Ranked variants of a minibinder against the ribonuclease P protein component

The target is the ribonuclease P protein component from Spirochaetota.

Target sequence: MRRSLSKKEIVKRKPEIDRVFKTGKTYACLGLKLIVSQNQLDVDRIVVIPVRHYGSAVQRNRIRRQIKEIWRNEKPRMVPGYDFAFIVYPGKVNDHTSQKKQLLALCEKAGVFLQS

Starting minibinder, 92 residues: NPLLFSKEELGEQLEEIGAWLQRVGRELTARAARAKASGSKIIAQEANRVYARWQEIDNLYALANYYADKGRLRAMQEVIQTIRRLIREFLQ

The predicted pose of the binder on its target:
Amino acid sequence: MRRSLSKKEIVKRKPEIDRVFKTGKTYACLGLKLIVSQNQLDVDRIVVIPVRHYGSAVQRNRIRRQIKEIWRNEKPRMVPGYDFAFIVYPGKVNDHTSQKKQLLALCEKAGVFLQS
Amino acid sequence: NPLLFSKEELGEQLEEIGAWLQRVGRELTARAARAKASGSKIIAQEANRVYARWQEIDNLYALANYYADKGRLRAMQEVIQTIRRLIREFLQ
């Protein structure tokens, strides 16, 4: 089963990114922030933003990949039609297991999981 | 809108905004803790309202970082201009 993100699942266009930041609801924990906004689509999309002082370009790319991987694997349990912006701050949890806990907690707060 | 600042000037402005956000964020976190400890719902609500205004600016700071990383300088400038307006309003 293919697990990589398609182009449809990435928020890239300026008006769409700007809308998430202007209209989205914010949820935060230590070192990670989530902004969630409804889109007009039948899919969930993501953008990951490590702030510049998070680390080097290499470190920022690594954390982008890690968060995208976690989100991709959890996406089937989520309600479609949302854009997710994850903002990553320095000096926080960096390992996959701890980051997954943070991501899941924020998504739970946002109420974006499908009901069982 | 035309680019009014160089990449280097925009980077310096973003660094200044980041420093302001860190300092004020620490002050507002301490204020929120004191407001909670006071037991006053009104004082706690006002502290939370001020924190939410700061958080809006912090979100835009992250967006400016995104455009800086993508080399989208006009977009970066536009967000920085919005941040500056919101900081002026915050200080009033």

All structures and outcomes here are computed predictions, and none has been confirmed by experiment.

Trial 1 makes two mutations in the binder's second helix, I43→E and Q55→E. I43 has no lasting contact with the target, while Q55 rests against target strand residue T26. The variant ranks lower than the start. E43 stays out of the interface, E55 only grazes target T26 and K33, and binder Y61 and N65 lose contacts with the target loop from V51 to H53. Position 55 is the likelier cause, but the mutations are not tested separately.

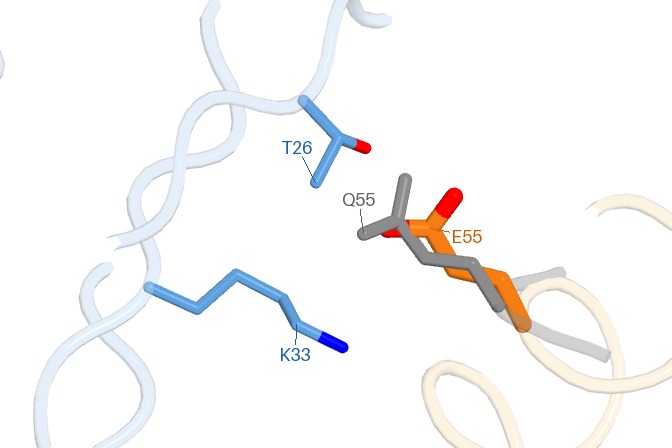
Q55→E beside target T26 and K33, with the old side chain in gray, the new one in orange and target residues in blue. Throughout, dashed lines are the polar contacts of just the one model drawn; the text follows the consensus of the predictions, so the two can differ.

Trial 2 applies D69→K to the start, replacing a helix 2 aspartate that forms salt bridges with target R60 and R64. Predicted binding is weaker. The lysine lies against R60, putting like charges together, and binder Y61 and N65 again lose loop contacts. These target arginines probably favor an acidic partner.

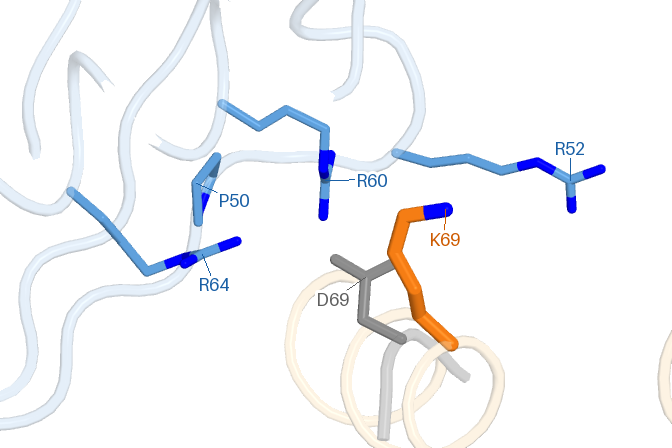
D69→K with target P50, R52, R60 and R64.

Trial 3 combines Q22→R in helix 1 with D58→G in helix 2. Q22 just brushes target H53, whereas D58 makes a salt bridge with target K33 and a hydrogen bond to target Y89. The predicted effect is negative, so the start remains the current lead. R22 finds no stable partner, G58 hardly reaches Y89, and binder Y61 comes away from H53. Glycine removes the carboxylate and tends to destabilize helices, which could explain the loss, though R22 may contribute.

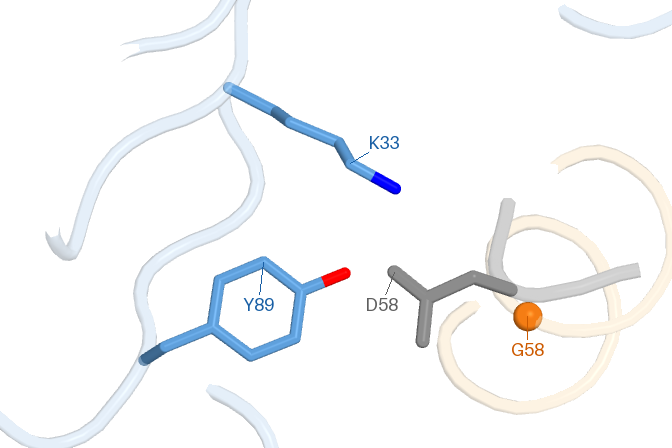
D58→G with target K33 and Y89.

Trial 4 tests Y67→R in helix 2, where the tyrosine lies against target K14 and hydrogen bonds to target D18. Predicted binding is improved, and this variant becomes the current lead. R67 forms a salt bridge with D18 but sits near the positive K14, and binder A62 gains contact with target F21. Meanwhile binder D69 loses its salt bridge to target R60, and binder A75 and E78 let go of K14. This mixed exchange does not clearly explain the gain.

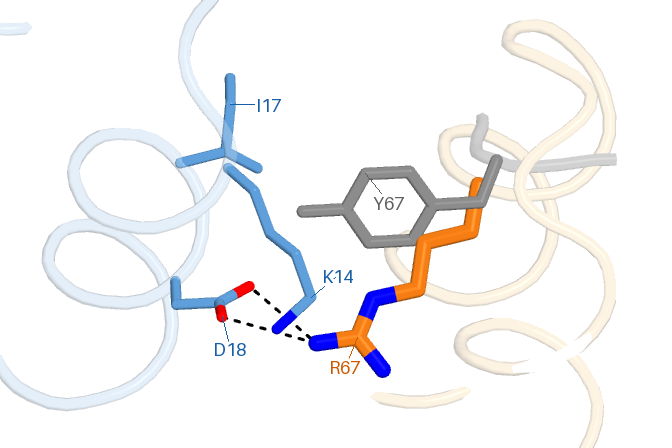
Y67→R with target K14, I17 and D18.

Trial 5 introduces N59→L in the middle of helix 2. The asparagine hydrogen bonds to target T26 and K33 and touches target I35, all on strands. The variant ranks far below the current lead. Leucine keeps the I35 contact but cannot make the hydrogen bonds. Packing is also lost between binder Q55 and target T26, and between binder N65 and target R52. Since leucine is similar in size, the polar amide is probably what matters.

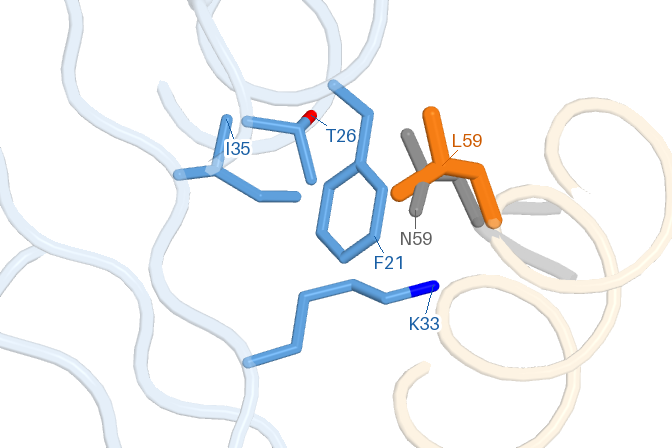
N59→L with target F21, T26, K33 and I35.

Trial 6 pairs Q55→E with F90→Y. Q55 contacts target T26, and F90, in helix 3, has no regular target partner. Predicted binding is much weaker, and the binder cannot be placed reliably enough to read new contacts. Glutamate at 55 is shared with trial 1, which casts suspicion on it, but each time it comes with another mutation.

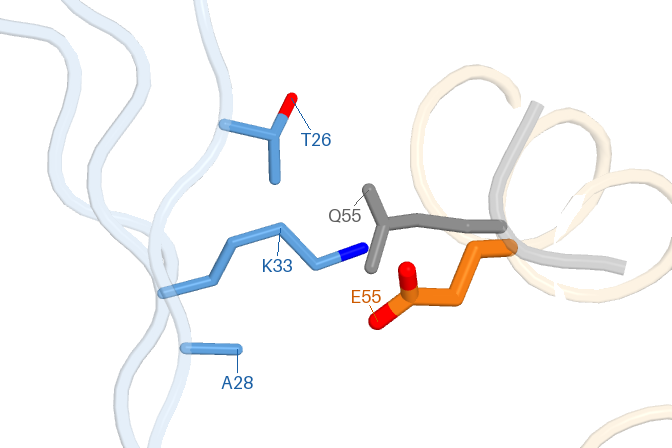
Q55→E with target T26, A28 and K33, the variant superimposed on the earlier design's pose.

Trial 7 makes R72→V in the binder loop after helix 2, where the arginine hydrogen bonds to the backbone of target K12. The predicted effect is strongly negative. Valine makes no sustained target contact, and binder N65 no longer packs against target R52. The lost hydrogen bond need not be the cause, since a branched, nonpolar side chain may simply suit this loop poorly.

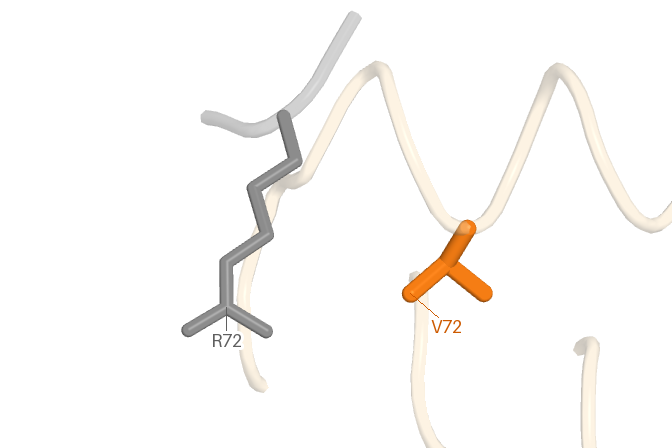
R72→V with the old binder superimposed on the new pose and no target residue near enough to draw.

Trial 8 brings together N59→Q and D69→I. In the current lead, N59 bonds to target T26 and K33 and touches I35, while D69 pairs with target R64. The variant ranks much lower and has no dependable bound arrangement. Glutamine holds its amide one carbon farther out and isoleucine removes a negative charge, so either or both could be responsible.

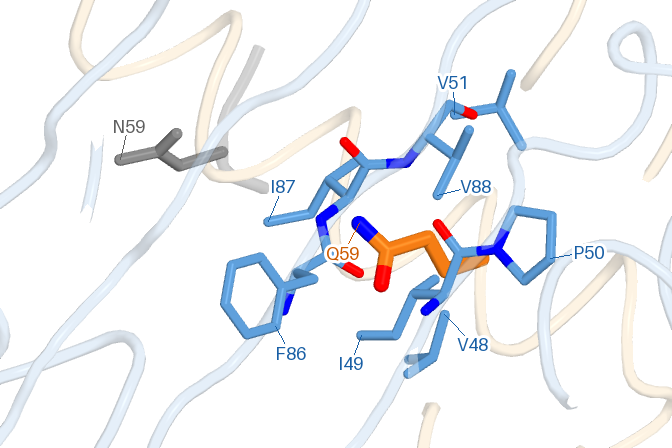
N59→Q, with the variant superimposed on the earlier design's pose, shown with target residues including I49, P50, V51 and I87.

Trial 9 tests R67→W with R72→L. R67 pairs with target D18 near K14, and R72 bonds to the backbone of target K12. Predicted binding is reduced. Tryptophan lies against target K14 and I17, and binder A75 and E78 regain K14, but L72 has no partner and binder Y61 loses its packing against target V51 and H53. Another nonpolar residue at 72 may be the problem, although its effect cannot be separated from that of the tryptophan.

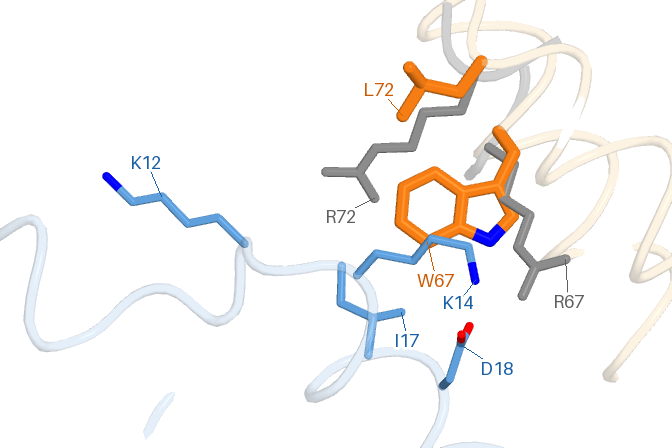
R67→W and R72→L with target K12, K14, I17 and D18.

Trial 10 makes G11→A in helix 1, at a glycine that only skims target R52. Predicted binding is essentially unchanged, and the mutation is not kept. Alanine has no persistent target contact, so an added methyl group at this fringe position seems to matter little.

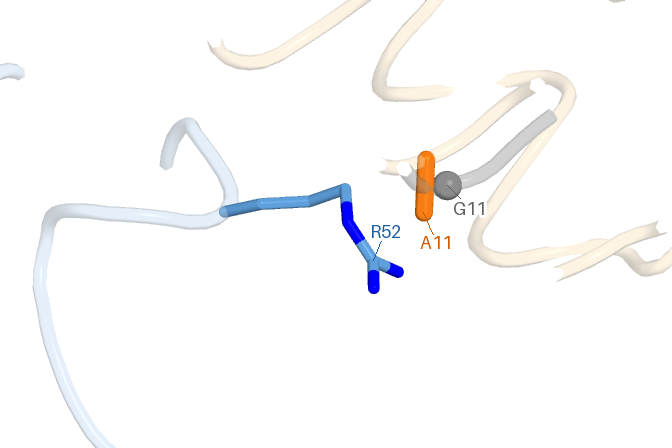
G11→A with target R52.

Trial 11 tries D58→M, changing the aspartate that pairs with target K33 and both touches and hydrogen bonds to target Y89. Predicted binding falls sharply, with no trustworthy placement of the binder. Methionine cannot replace the charge or the hydrogen bonding of a carboxylate. Together with trial 3, this suggests that the site needs those polar interactions.

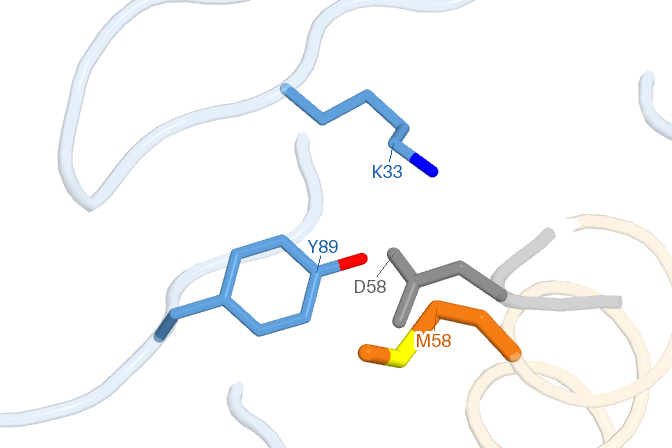
D58→M with target K33 and Y89.

Trial 12 introduces N59→Y at the asparagine that engages target T26, K33 and I35. This variant ranks far lower, and its modelled position is too uncertain to assign contacts. A large ring probably cannot reproduce the short amide's hydrogen bonds to the target strands.

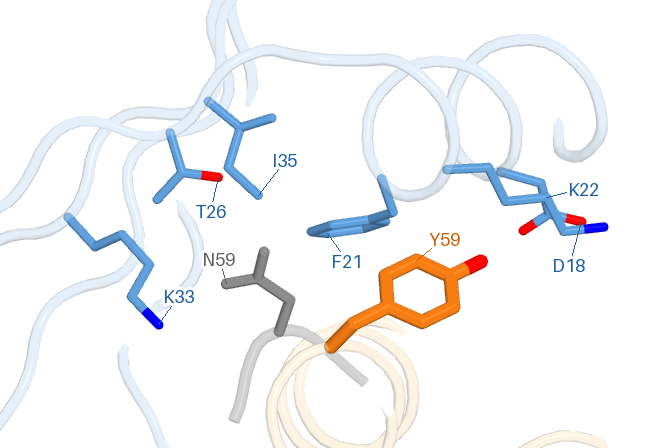
N59→Y with target D18, F21, K22, T26, K33 and I35.

Trial 13 makes N65→M in helix 2. The asparagine sits against target V51 and R52 and hydrogen bonds to the R52 backbone. Predicted binding is greatly reduced. Methionine still touches both residues, but the backbone bond disappears and binder Y61 loses its hold on target H53. A long nonpolar side chain seems a poor match for a loop that offers a backbone hydrogen bond.

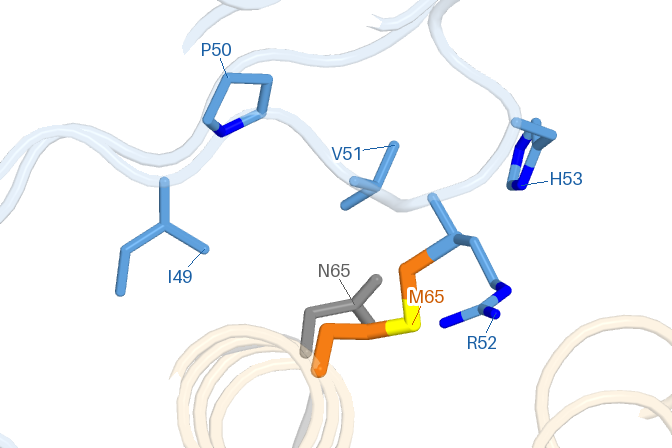
N65→M with target I49, P50, V51, R52 and H53.

Trial 14 tests R67→N, replacing the arginine that pairs with target D18 close to target K14. The variant ranks about level with the current lead, which keeps R67. Asparagine makes no consistent target contact, while binder Q55 gains a hydrogen bond to target K33 and binder A75 returns to K14. The D18 salt bridge therefore appears dispensable, or is offset by these shifts.

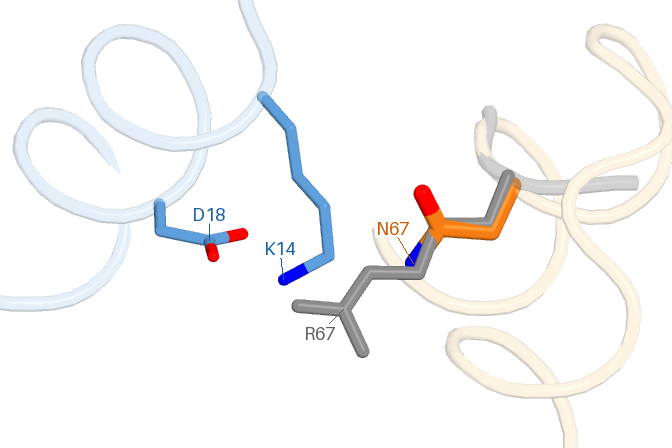
R67→N with target K14 and D18.

Trial 15 combines L21→S with R67→Y. L21, in helix 1, has no settled target contact, and R67 has its salt bridge to target D18 beside K14. Predicted binding is stronger, and both mutations pass into the current lead. Y67 again lies against K14 and bonds to D18, binder A75 and E78 recover K14, and binder N59 replaces A62 against target F21. S21 remains outside the interface. Because this design differs from the start only at 21, the serine seems to help, for reasons the contacts do not show. The trial does not establish that tyrosine is better than arginine at 67.

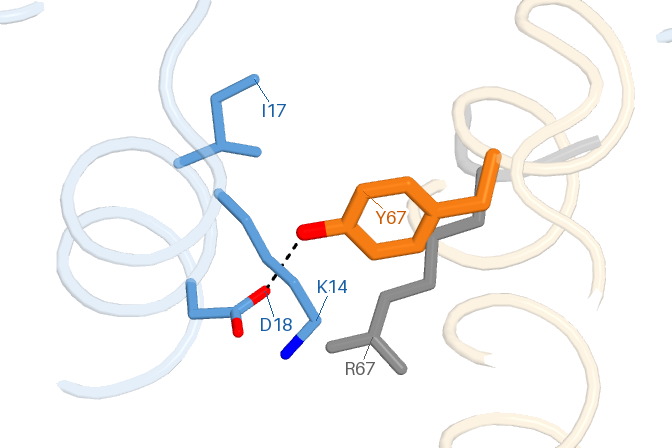
R67→Y with target K14, I17 and D18.

Trial 16 makes R72→E, reversing the charge of the loop residue that bonds to the backbone of target K12. The predicted effect is roughly neutral, and R72 stays. Glutamate has no regular target partner, and binder A75 loses contact with target K14. In this background, neither the backbone bond nor the positive charge looks essential. Set beside valine and leucine, the result suggests that the loop mainly prefers a polar residue.

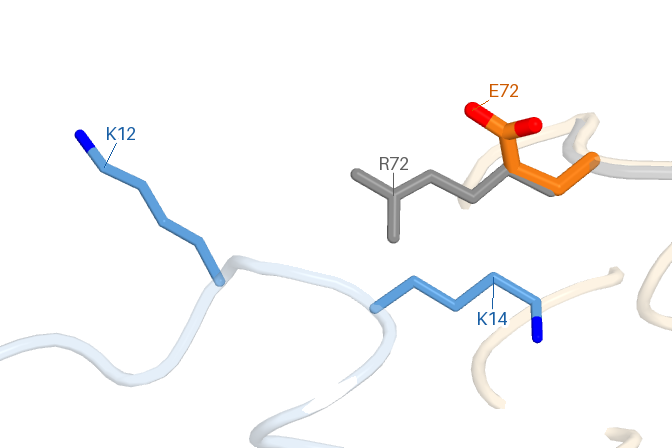
R72→E with target K12 and K14.

Trial 17 tries N65→S, at the asparagine that touches target V51 and R52 and bonds to the R52 backbone. The variant ranks higher and becomes the current lead. Serine preserves all of those interactions. In addition, binder Y61 now lies against R52, and binder Q22 touches and hydrogen bonds to target H53. A smaller side chain that retains the backbone bond may let this target loop settle closer to the binder.

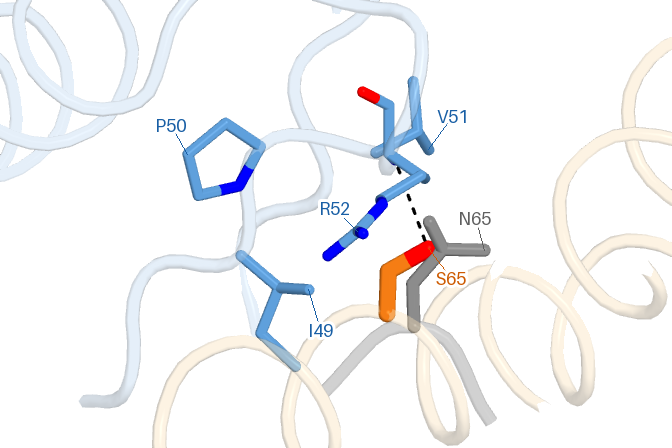
N65→S with target I49, P50, V51 and R52.

Trial 18 applies N59→Y to the design carrying S21, S65 and Y67. Here N59 touches target F21 and I35 and bonds to target T26 and K33. Predicted binding is weaker, though the drop is smaller than in trial 12. The ring lies against target F21, T26, K33 and I87 without the hydrogen bonds, and binder Q55 loses T26. Broader packing apparently does not make up for the lost polar interactions.

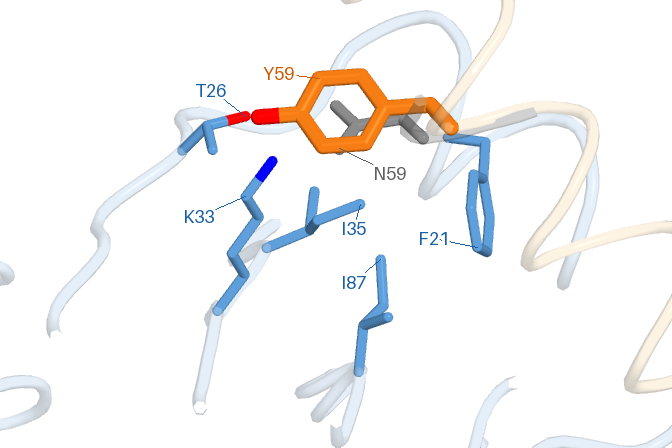
N59→Y with target F21, T26, K33, I35 and I87.

Trial 19 pairs Q55→S with A62→L, both in helix 2. Q55 rests against target T26 and A62 against target I87. The pair ranks lower and is not kept. Serine loses T26, while leucine reaches target F21 and K33 as well as I87. Binder D58 loses its hydrogen bond to target Y89, and binder E15 engages target R52 and H53 as binder Q22 leaves H53. Leucine may be crowding the interface into a shifted fit, but the shortened side chain at 55 could also be responsible.

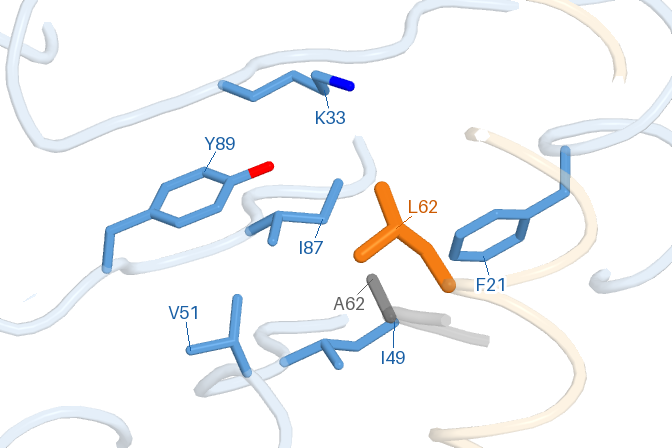
A62→L with target F21, K33, I49, V51, I87 and Y89.

The best design overall is the one from trial 17. It ranks far above the start and has a confidently predicted interface. With position 67 back at tyrosine, its only net mutations are L21→S and N65→S.

Final sequence: NPLLFSKEELGEQLEEIGAWSQRVGRELTARAARAKASGSKIIAQEANRVYARWQEIDNLYALASYYADKGRLRAMQEVIQTIRRLIREFLQ

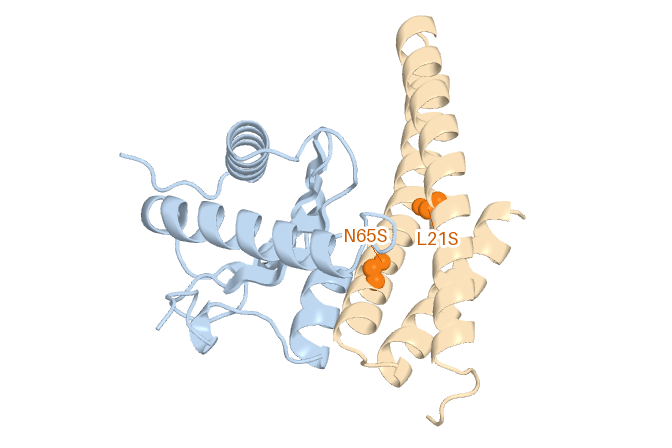
The whole final complex, with the target in pale blue, the binder in pale orange and side chains that differ from the start as orange spheres.

The predictions favor a binder whose second helix carries the interface, with short polar side chains at its most sensitive positions. They favor aspartate at 58 for target K33 and Y89, asparagine at 59 for target T26 and K33, and a small hydrogen-bonding residue at 65, with serine the best tried, for the backbone of target R52. An acid at 69 suits target R60 and R64.

Around these, binder Y61 lies along target V51 to H53, and many lower-ranked variants loosen that contact. Binder L63 covers target F21, and binder Y66 meets target I17, V47 and I49. None of these binder residues is mutated, so their roles rest on the modelled structure alone. Glutamine at 22 and 55 and alanine at 62 are reasonable to keep, although they are changed only in paired mutations. Position 67 accepts tyrosine, arginine or asparagine, position 72 accepts either charge, and serine at 21 appears helpful without a steady target contact.

The predictions disfavor removing the acid at 58, putting leucine or tyrosine at 59, a long nonpolar residue at 65, a positive charge at 69 and a hydrophobic residue at 72. At 58, 59 and 65, they consistently prefer a well-placed hydrogen bond or salt bridge to added nonpolar bulk.